Antibody Fv mutations against a glyoxalase family protein

Target, a glyoxalase family protein from Myxococcota: MSKSKSVITWFEIPCADLDRAARFYEAMTGTKLRRMEFVGVPHAMLASSEDVDVGGALVADPNNAPSGKGTVVYLDARGELDAWLERAQRAGGTIALPKTSIGEIGEIAFVIDTEGNRVGLHTR

Starting Fv, numbered sequentially along each chain: VH: EVQLLQSGAELVRPGALVKLSCKASGFPDNHVQMHWVKQRPEQGLEWFGWIFQLLGLTIYDPKFQGKASITADTSSNTAYLQLSSLTSEDTAVYYCAGFYYGPNYEAYWGQGTSVTVSS VL: DVLMTQTPLSLPVSLGDQASISCRSSQSLVRSDGENYLEWYLQKPGQSPKLLIYKASNRASGVPDRFSGSGSGTDFTLKISRVEAEDLGVYYCFQSKSDPYTFGGGTKLEIK

A model of the two together, with the target as the first chain:
């Protein structure tokens, strides 16, 4: 599949407890999140497998609270959506939309993370 | 008990417009995809499109764009199929079907609405 | 459009016979999760269609185990190990991998 230009360059998922949030996303994705600080704000970095066109982070910023409303980001489950959902549930997340086929777009799901954010998951 | 109840039979003239309804009851949430399927007399099944209200997404078979309009009303849990510029080729039974695409698929079909276009 | 070709168009049987219905798609029905997005429906006379099999081989709730689905990619088969009178009707395969979704032409299972 050819590489496409993204309309976003970075995303952030707010958290109240960075350690708790990082445990959830590490469990769900099966990856380790590297810790960093930007201008005194703790981050846990979400990274793609090899080619990082768009990255993001869990961010513990008191001015940006977790929410089940607003913008929804979709994380790429890379063909492993069933496994991600199973691990998310075991890690304390809630399945807000089970794996759902939407034609050629692929499969999606929604989870509520341990912070209360509603996050999309997608695979083609 | 999950049910899809479709509106009653229609006898209409060529060139008319008809709006068919499909009322959902007993569904626990709005995660169902609602499909519309046409069956002409003594013929097979033909898919028109679906609506997924949770995402506000509607997908059509391109052959029926312009002929068919698929909508839904969240407050009444009712999906609609509007057919325009009716011809004798639109004489058919029209089914709505609700699908859940979870770990185990669930499919619920309405009883069908007969539309007869006669001159 | 994905063309779905069923054979045979008509399948006369005696009660208790094994029946086998073939469905071929013009494109692979496999997605990145490794699953085949192929369904089987039965429409009994005067009734709405009912789901028998999803993802090529999974029986829907309440479907007797005499029904089995198999195949992958572009070639799929529905088998009925011992036909009963309640199994008579028209069987349709259906792909839900690519827009627009498409049905096969149907196979009528009827008494000899």
């Amino acid at each position: 599949m050819s590489k496409s230009k993204s309309v976003i360059t970075w995303f952030e998922i707010p958290c109240a407890d960075l350690d708790r949030a990082a445990r959830f996303y590490e469990a769900m994705t099966g990856t380790k999140l590297r810790r960093m600080e930007f201008v005194g704000v703790p981050h846990a970095m979400l990274a793609s497998s090899e080619d990082v066109d768009v990255g993001g982070a869990l961010v513990a910023d008191p001015n940006n609270a977790p929410s089940g409303k607003g913008t929804v980001v979709y994380l790429d489950a890379r063909g492993e959506l069933d496994a991600w959902l199973e691990r998310a549930q075991r890690a304390g997340g809630t399945i807000a939309l089970p794996k759902t086929s939407i034609g050629e777009i692929g499969e999606i799901a929604f989870v509520i993370d341990t912070e209360g954010n509603r996050v999309g998951l997608h695979t083609r | 008990e999950v049910q899809l109840l479709q509106s009653g039979a229609e006898l209409v003239r060529p060139g008319a417009l008809v709006k068919l309804s499909c009322k959902a009851s007993g569904f626990p949430d709005n995660h169902v995809q609602m499909h519309w399927v046409k069956q002409r007399p003594e013929q097979g099944l033909e898919w028109f499109g679906w609506i997924f209200q949770l995402l506000g997404l509607t997908i059509y078979d391109p052959k029926f764009q312009g002929k068919a309009s698929i909508t839904a009303d969240t407050s009444s849990n009712t999906a609609y199929l509007q057919l325009s510029s009716l011809t004798s080729e639109d004489t058919a039974v029209y089914y709505c079907a609700g699908f859940y695409y979870g770990p185990n698929y669930e499919a619920y079909w309405g009883q069908g609405t007969s539309v007869t276009v006669s001159s | 459009d994905v063309l779905m070709t069923q054979t045979p168009l008509s399948l006369p049987v005696s009660l208790g016979d094994q029946a086998s219905i073939s469905c071929r798609s013009s494109q692979s029905l496999v997605r990145s999760d490794g699953e085949n997005y192929l369904e089987w429906y039965l429409q009994k006379p005067g009734q709405s269609p009912k789901l028998l099999i999803y993802k090529a081989s999974n029986r829907a709730s309440g479907v007797p185990d005499r029904f089995s689905g198999s195949g992958s990619g572009t070639d799929f088969t529905l088998k009925i190990s011992r036909v009963e009178a309640e199994d008579l009707g028209v069987y349709y395969c259906f792909q839900s991998k690519s827009d627009p979704y498409t049905f096969g032409g149907g196979t009528k299972l009827e008494i000899k």

All structures and binding effects were predicted by computer rather than measured.

1. Where heavy Phe52 was mutated to Leu, the binder's predicted affinity slipped. This CDR-H2 mutation traded an aromatic ring for a smaller, branched side chain. Neither the starting design nor the candidate could be placed reliably on the target, so no contact explained the decline.

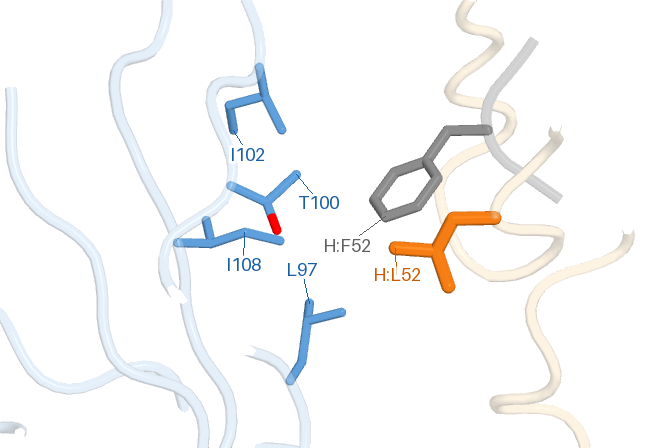
Heavy Phe52 to Leu, with the old side chain in gray, the new one in orange and target Leu97, Thr100, Ile102 and Ile108 in blue. In every panel, a dashed line is a polar contact in that particular model; the text counts only contacts that most of the models share.

2. For light Arg31 to Pro, the predicted binding verdict was unfavorable. Proline removed a positive charge from CDR-L1 and restricted its backbone, but with the binder's position still uncertain, neither effect could be tied to the result.

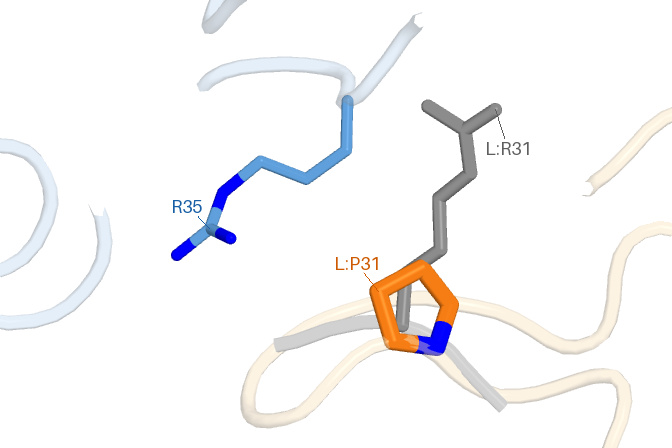
Light Arg31 to Pro with target Arg35, the old binder overlaid on the new pose.

3. Predicted binding by the heavy Leu55 to Pro variant trailed that of the best design so far, still the starting Fv. The mutation may have distorted CDR-H2 or removed useful hydrophobic surface, though there was no dependable pose in which to check.

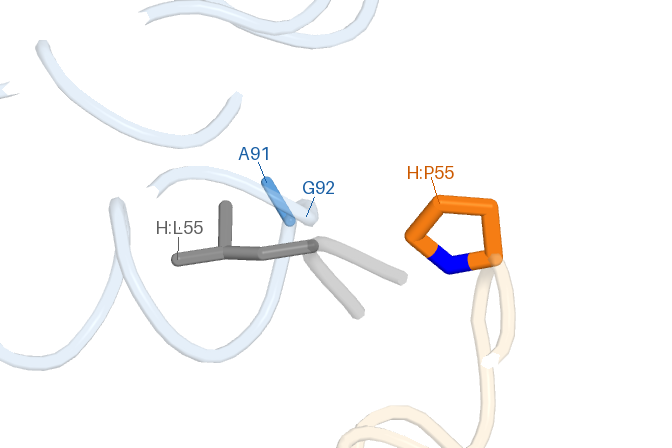
Heavy Leu55 to Pro with target Ala91 and Gly92, the old binder overlaid on the new pose.

4. With heavy His31 to Tyr and heavy Leu55 to Ala together, predicted affinity fell. One mutation enlarged a ring in CDR-H1, and the other cut a CDR-H2 side chain to a methyl group. The pose stayed unresolved, and their effects could not be separated.

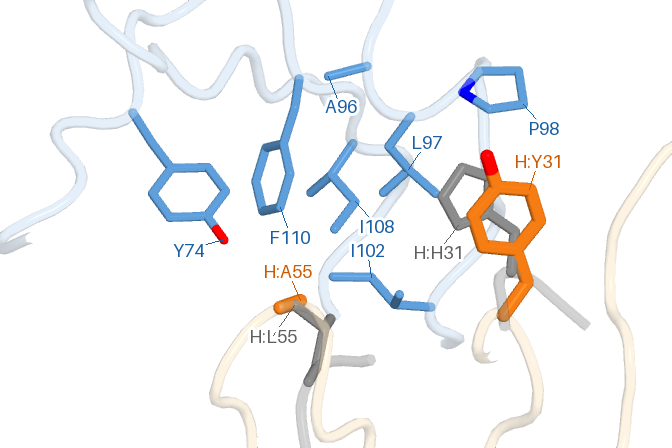
Heavy His31 to Tyr and heavy Leu55 to Ala, with target residues including Leu97, Ile102, Ile108 and Phe110.

5. For light Arg31 to Ser combined with light Lys97 to Arg, the computed verdict was favorable. A credible pose emerged, in which light Ser31 in CDR-L1 hydrogen-bonded to target Glu107, and light Arg97 in CDR-L3 made a backbone-to-backbone hydrogen bond with target Glu104. The short hydroxyl side chain plausibly suited the target's carboxylate, while the backbone bond did not itself require arginine. Neither mutation could be credited alone, and both were carried forward.

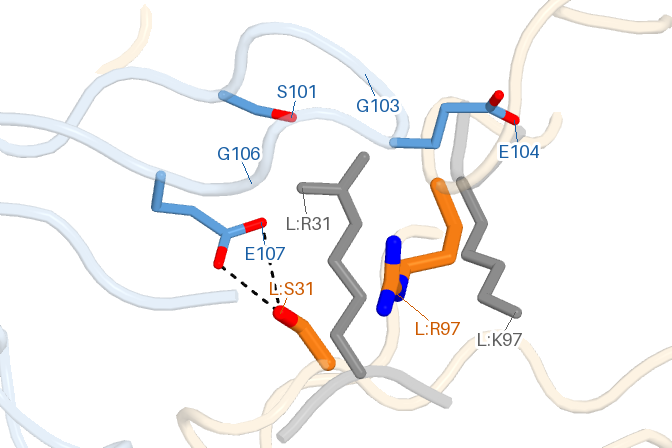
Light Arg31 to Ser and light Lys97 to Arg, with target residues including Glu104 and Glu107.

6. Modelled binding by the heavy Tyr101 to Gly variant fell far behind that of the best design so far. This CDR-H3 tyrosine had rested against target Thr100, and without it the binder had no reliable pose. Loss of the ring's packing surface, the added flexibility of glycine, or both were likely responsible.

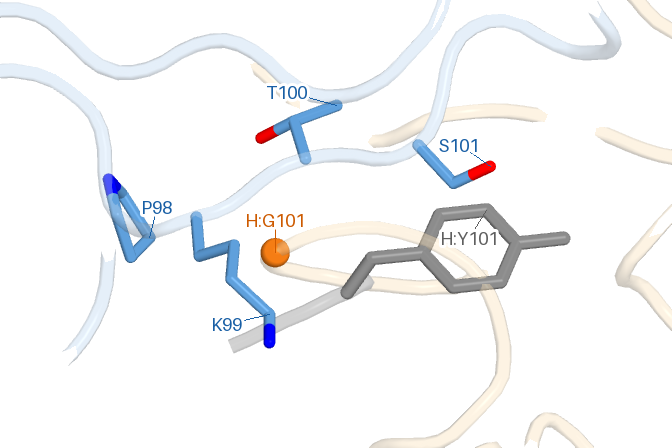
Heavy Tyr101 to Gly, with target Pro98, Lys99, Thr100 and Ser101.

7. Where light Asp33 was mutated to Tyr, predicted affinity dropped sharply. The CDR-L1 aspartate had formed a salt bridge with target Lys99 while lying near the like charge of target Glu107. The candidate could not be positioned with confidence, suggesting that a bulky ring fitted poorly among these charged side chains.

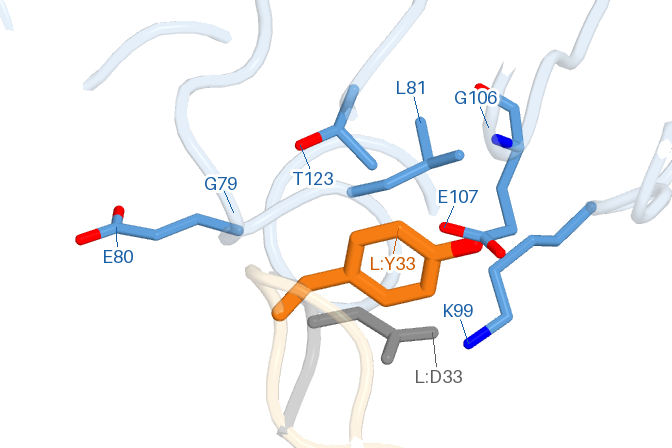
Light Asp33 to Tyr overlaid on the earlier design's pose, with target residues including Leu81, Lys99 and Glu107.

8. For heavy Phe52 to Met with light Tyr37 to Leu, the predicted verdict was neutral. Heavy Phe52 had packed against target Thr100 and Ile102, whereas methionine only grazed target Leu97 and Thr100. In CDR-L1, light Tyr37 had lain against target Ser101 and Glu107, which leucine merely brushed. The thinner contacts did not explain why the outcome held steady, and neither mutation was kept.

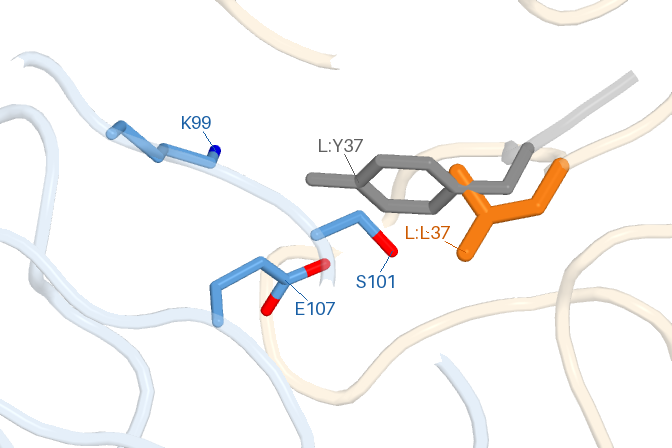
Light Tyr37 to Leu, with target Lys99, Ser101 and Glu107.

9. Predicted binding by the light Glu35 to Asp variant far surpassed that of the best design so far. The CDR-L1 glutamate had sat near the like charge of target Asp82 without a salt bridge. Aspartate, one methylene shorter, formed one with target Lys99, although it lay near both target Asp82 and Glu107. Light Asp33 also gained hydrogen bonds to the backbone of target Glu80 and Leu81 and packed against the latter. The shorter side chain apparently positioned its charge better and let the loop settle against the target. The mutation was carried forward.

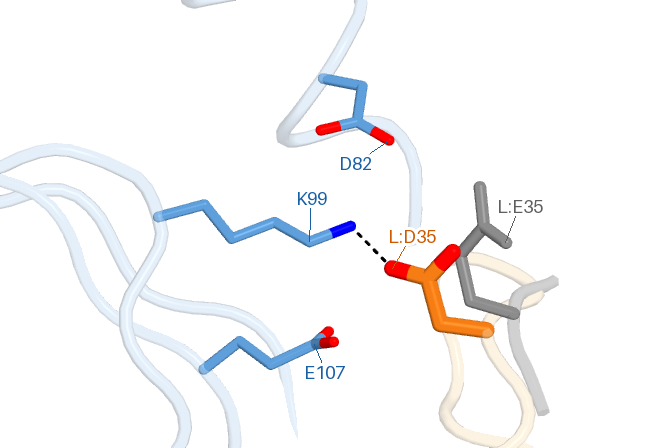
Light Glu35 to Asp, with target Asp82, Lys99 and Glu107.

10. With heavy Leu57 to Thr and light Tyr37 to Glu, computed affinity fell steeply. Heavy Leu57 in CDR-H2 had made only slight contact with target Ile105. Light Tyr37 had packed against target Ser101 and Glu107 and hydrogen-bonded to the latter. No trustworthy pose remained. A new carboxylate beside target Glu107 would be expected to repel it, but the heavy-chain mutation may also have contributed.

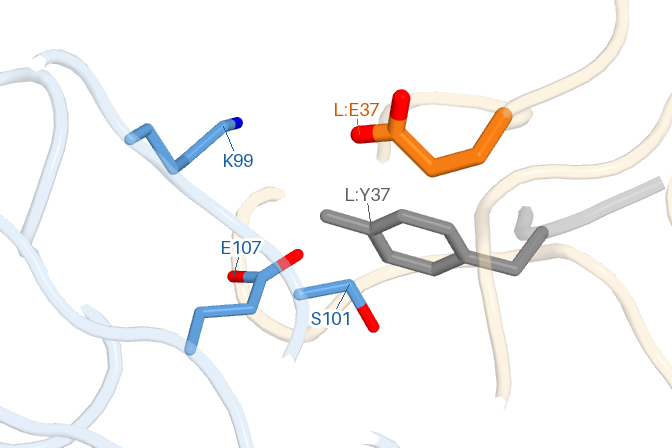
Light Tyr37 to Glu, with target Lys99, Ser101 and Glu107.

11. For heavy Gly102 to Leu with light Ser98 to Gln, the predicted verdict was strongly unfavorable. Heavy Gly102 in CDR-H3 had just reached target Pro98, and light Ser98 in CDR-L3 had just reached target Glu104. With both enlarged, the pose became uncertain. Crowding at either site, or loss of a backbone shape accessible to glycine, could have been the cause.

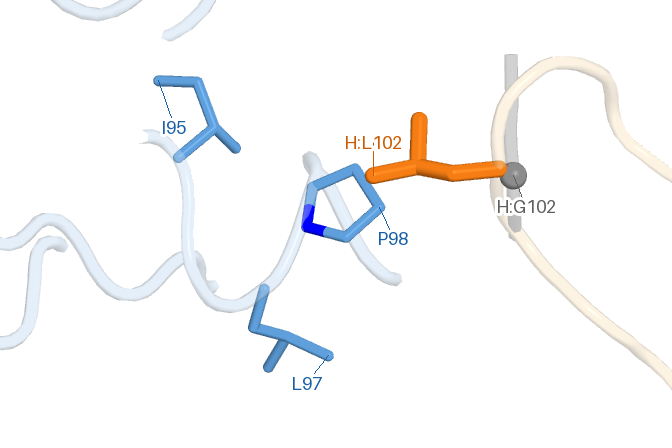
Heavy Gly102 to Leu overlaid on the earlier design's pose, with target Ile95, Leu97 and Pro98.

12. Modelled binding by the light Asp33 to Ser variant exceeded that of the best design so far. The aspartate had hydrogen-bonded to the backbone of target Glu80, Leu81 and Asp82, packed on target Leu81 and formed a salt bridge with target Lys99. It had also been close to the negative charges of target Asp82 and Glu107. Serine gave up these interactions and hydrogen-bonded to both target Lys99 and Glu107, as a hydroxyl can both accept and donate. Relief of repulsion probably outweighed the lost contacts, particularly with light Asp35 already paired with the lysine. Unlike tyrosine, serine did this without adding bulk. The mutation was carried forward.

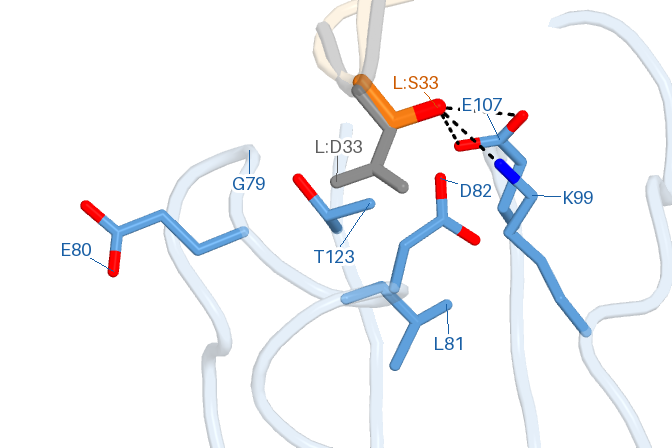
Light Asp33 to Ser, with target residues including Asp82, Lys99 and Glu107.

13. Where light Ser96 was mutated to Asp, predicted affinity declined. Both residues made only marginal contact from CDR-L3 with target Ser101 and Gly103, but heavy Leu54 in CDR-H2 lost its packing against target Phe110. A charge without a partner may have shifted the binder, although the local contacts did not account for this distant loss.

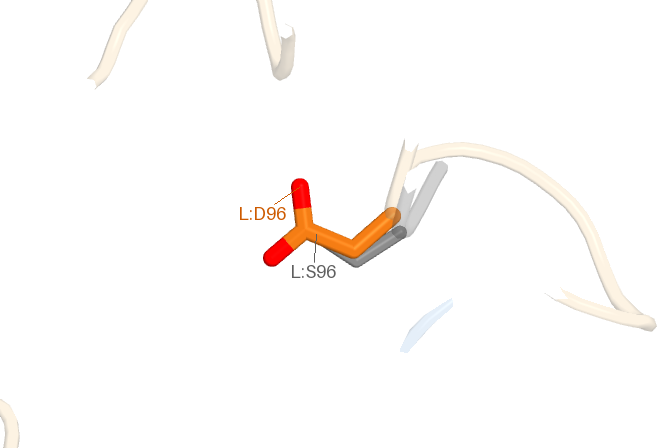
Light Ser96 to Asp, with no target residue close enough to be drawn.

14. For heavy His31 to Asn, the computed verdict was unfavorable. Asparagine retained the histidine's packing against target Leu97 and added a hydrogen bond to target Thr100, but heavy Leu54 again lost contact with target Phe110. The new polar bond apparently did not compensate for the hydrophobic packing lost.

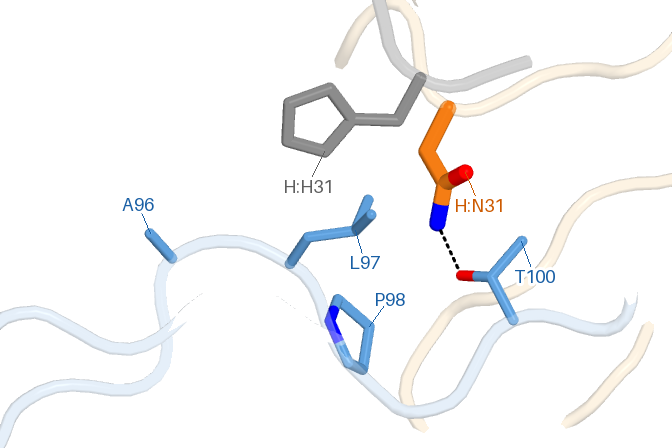
Heavy His31 to Asn, with target Ala96, Leu97, Pro98 and Thr100.

15. Predicted binding by the heavy Leu57 to Arg variant lagged far behind that of the best design so far. Leucine by this stage packed against target Ile105, and arginine did too. However, heavy Tyr101 lost its contact with target Ser101, and light Arg97 lost its backbone hydrogen bond with target Glu104. A long, charged side chain beside the nonpolar isoleucine seemed to disturb the fit of both chains.

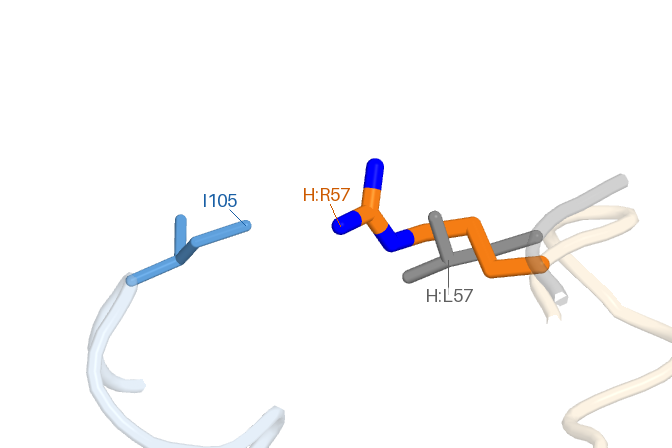
Heavy Leu57 to Arg, with target Ile105.

16. Where light Ser96 was mutated to Thr, predicted affinity was preserved. Threonine kept the hydroxyl and the same faint contacts with target Ser101 and Gly103. Set beside the aspartate result, this suggested that the position tolerated an extra methyl group better than a negative charge. The mutation was not kept.

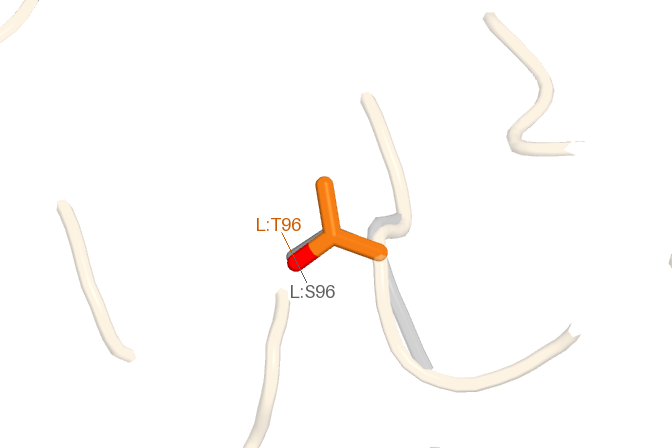
Light Ser96 to Thr, with no target residue close enough to be drawn.

The best design overall was candidate 12, carrying light Arg31 to Ser, Asp33 to Ser, Glu35 to Asp and Lys97 to Arg, with the heavy chain unchanged. Its predicted binding was far better than that of the starting Fv, and its interface was modelled with moderate confidence.

Final design: VH: EVQLLQSGAELVRPGALVKLSCKASGFPDNHVQMHWVKQRPEQGLEWFGWIFQLLGLTIYDPKFQGKASITADTSSNTAYLQLSSLTSEDTAVYYCAGFYYGPNYEAYWGQGTSVTVSS VL: DVLMTQTPLSLPVSLGDQASISCRSSQSLVSSSGDNYLEWYLQKPGQSPKLLIYKASNRASGVPDRFSGSGSGTDFTLKISRVEAEDLGVYYCFQSRSDPYTFGGGTKLEIK

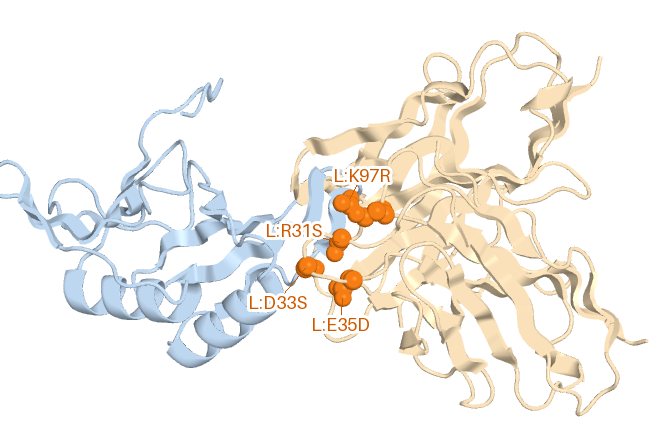
The final complex, with the target in pale blue, the binder in pale orange and side chains differing from the start as orange spheres.

Against this target, the predictions favored short polar side chains in CDR-L1, facing the charged cluster of target Asp82, Lys99 and Glu107. Light Asp35 supplied the salt bridge to the lysine, light Ser33 linked the lysine and glutamate, and light Ser31 and Tyr37 also hydrogen-bonded to the glutamate. Light Ser32 bonded to target Thr123 and the backbone of target Arg124. In CDR-L3, light Arg97, Asp99 and Tyr101 held the target's Gly103 and Glu104 through hydrogen bonds involving backbone atoms.

On the heavy chain, the predictions favored keeping aromatic and aliphatic side chains over the target's largely nonpolar surface. Heavy His31 and Leu54 covered target Leu97, with the leucine also reaching target Phe110. Heavy Trp50, Phe52 and Leu55 gathered around target Ile102, heavy Leu57 met target Ile105, and heavy Tyr101 lay on target Thr100 and Ser101.

The predictions disfavored bulk at light 33, a longer acid at light 35, a negative charge at light 96, arginine at heavy 57 and removal of the heavy Tyr101 ring. Paired mutations also cautioned, less conclusively, against an acid at light 37 and larger residues at heavy 102 or light 98. An added hydrogen bond was not enough to improve predicted binding when hydrophobic packing was lost elsewhere.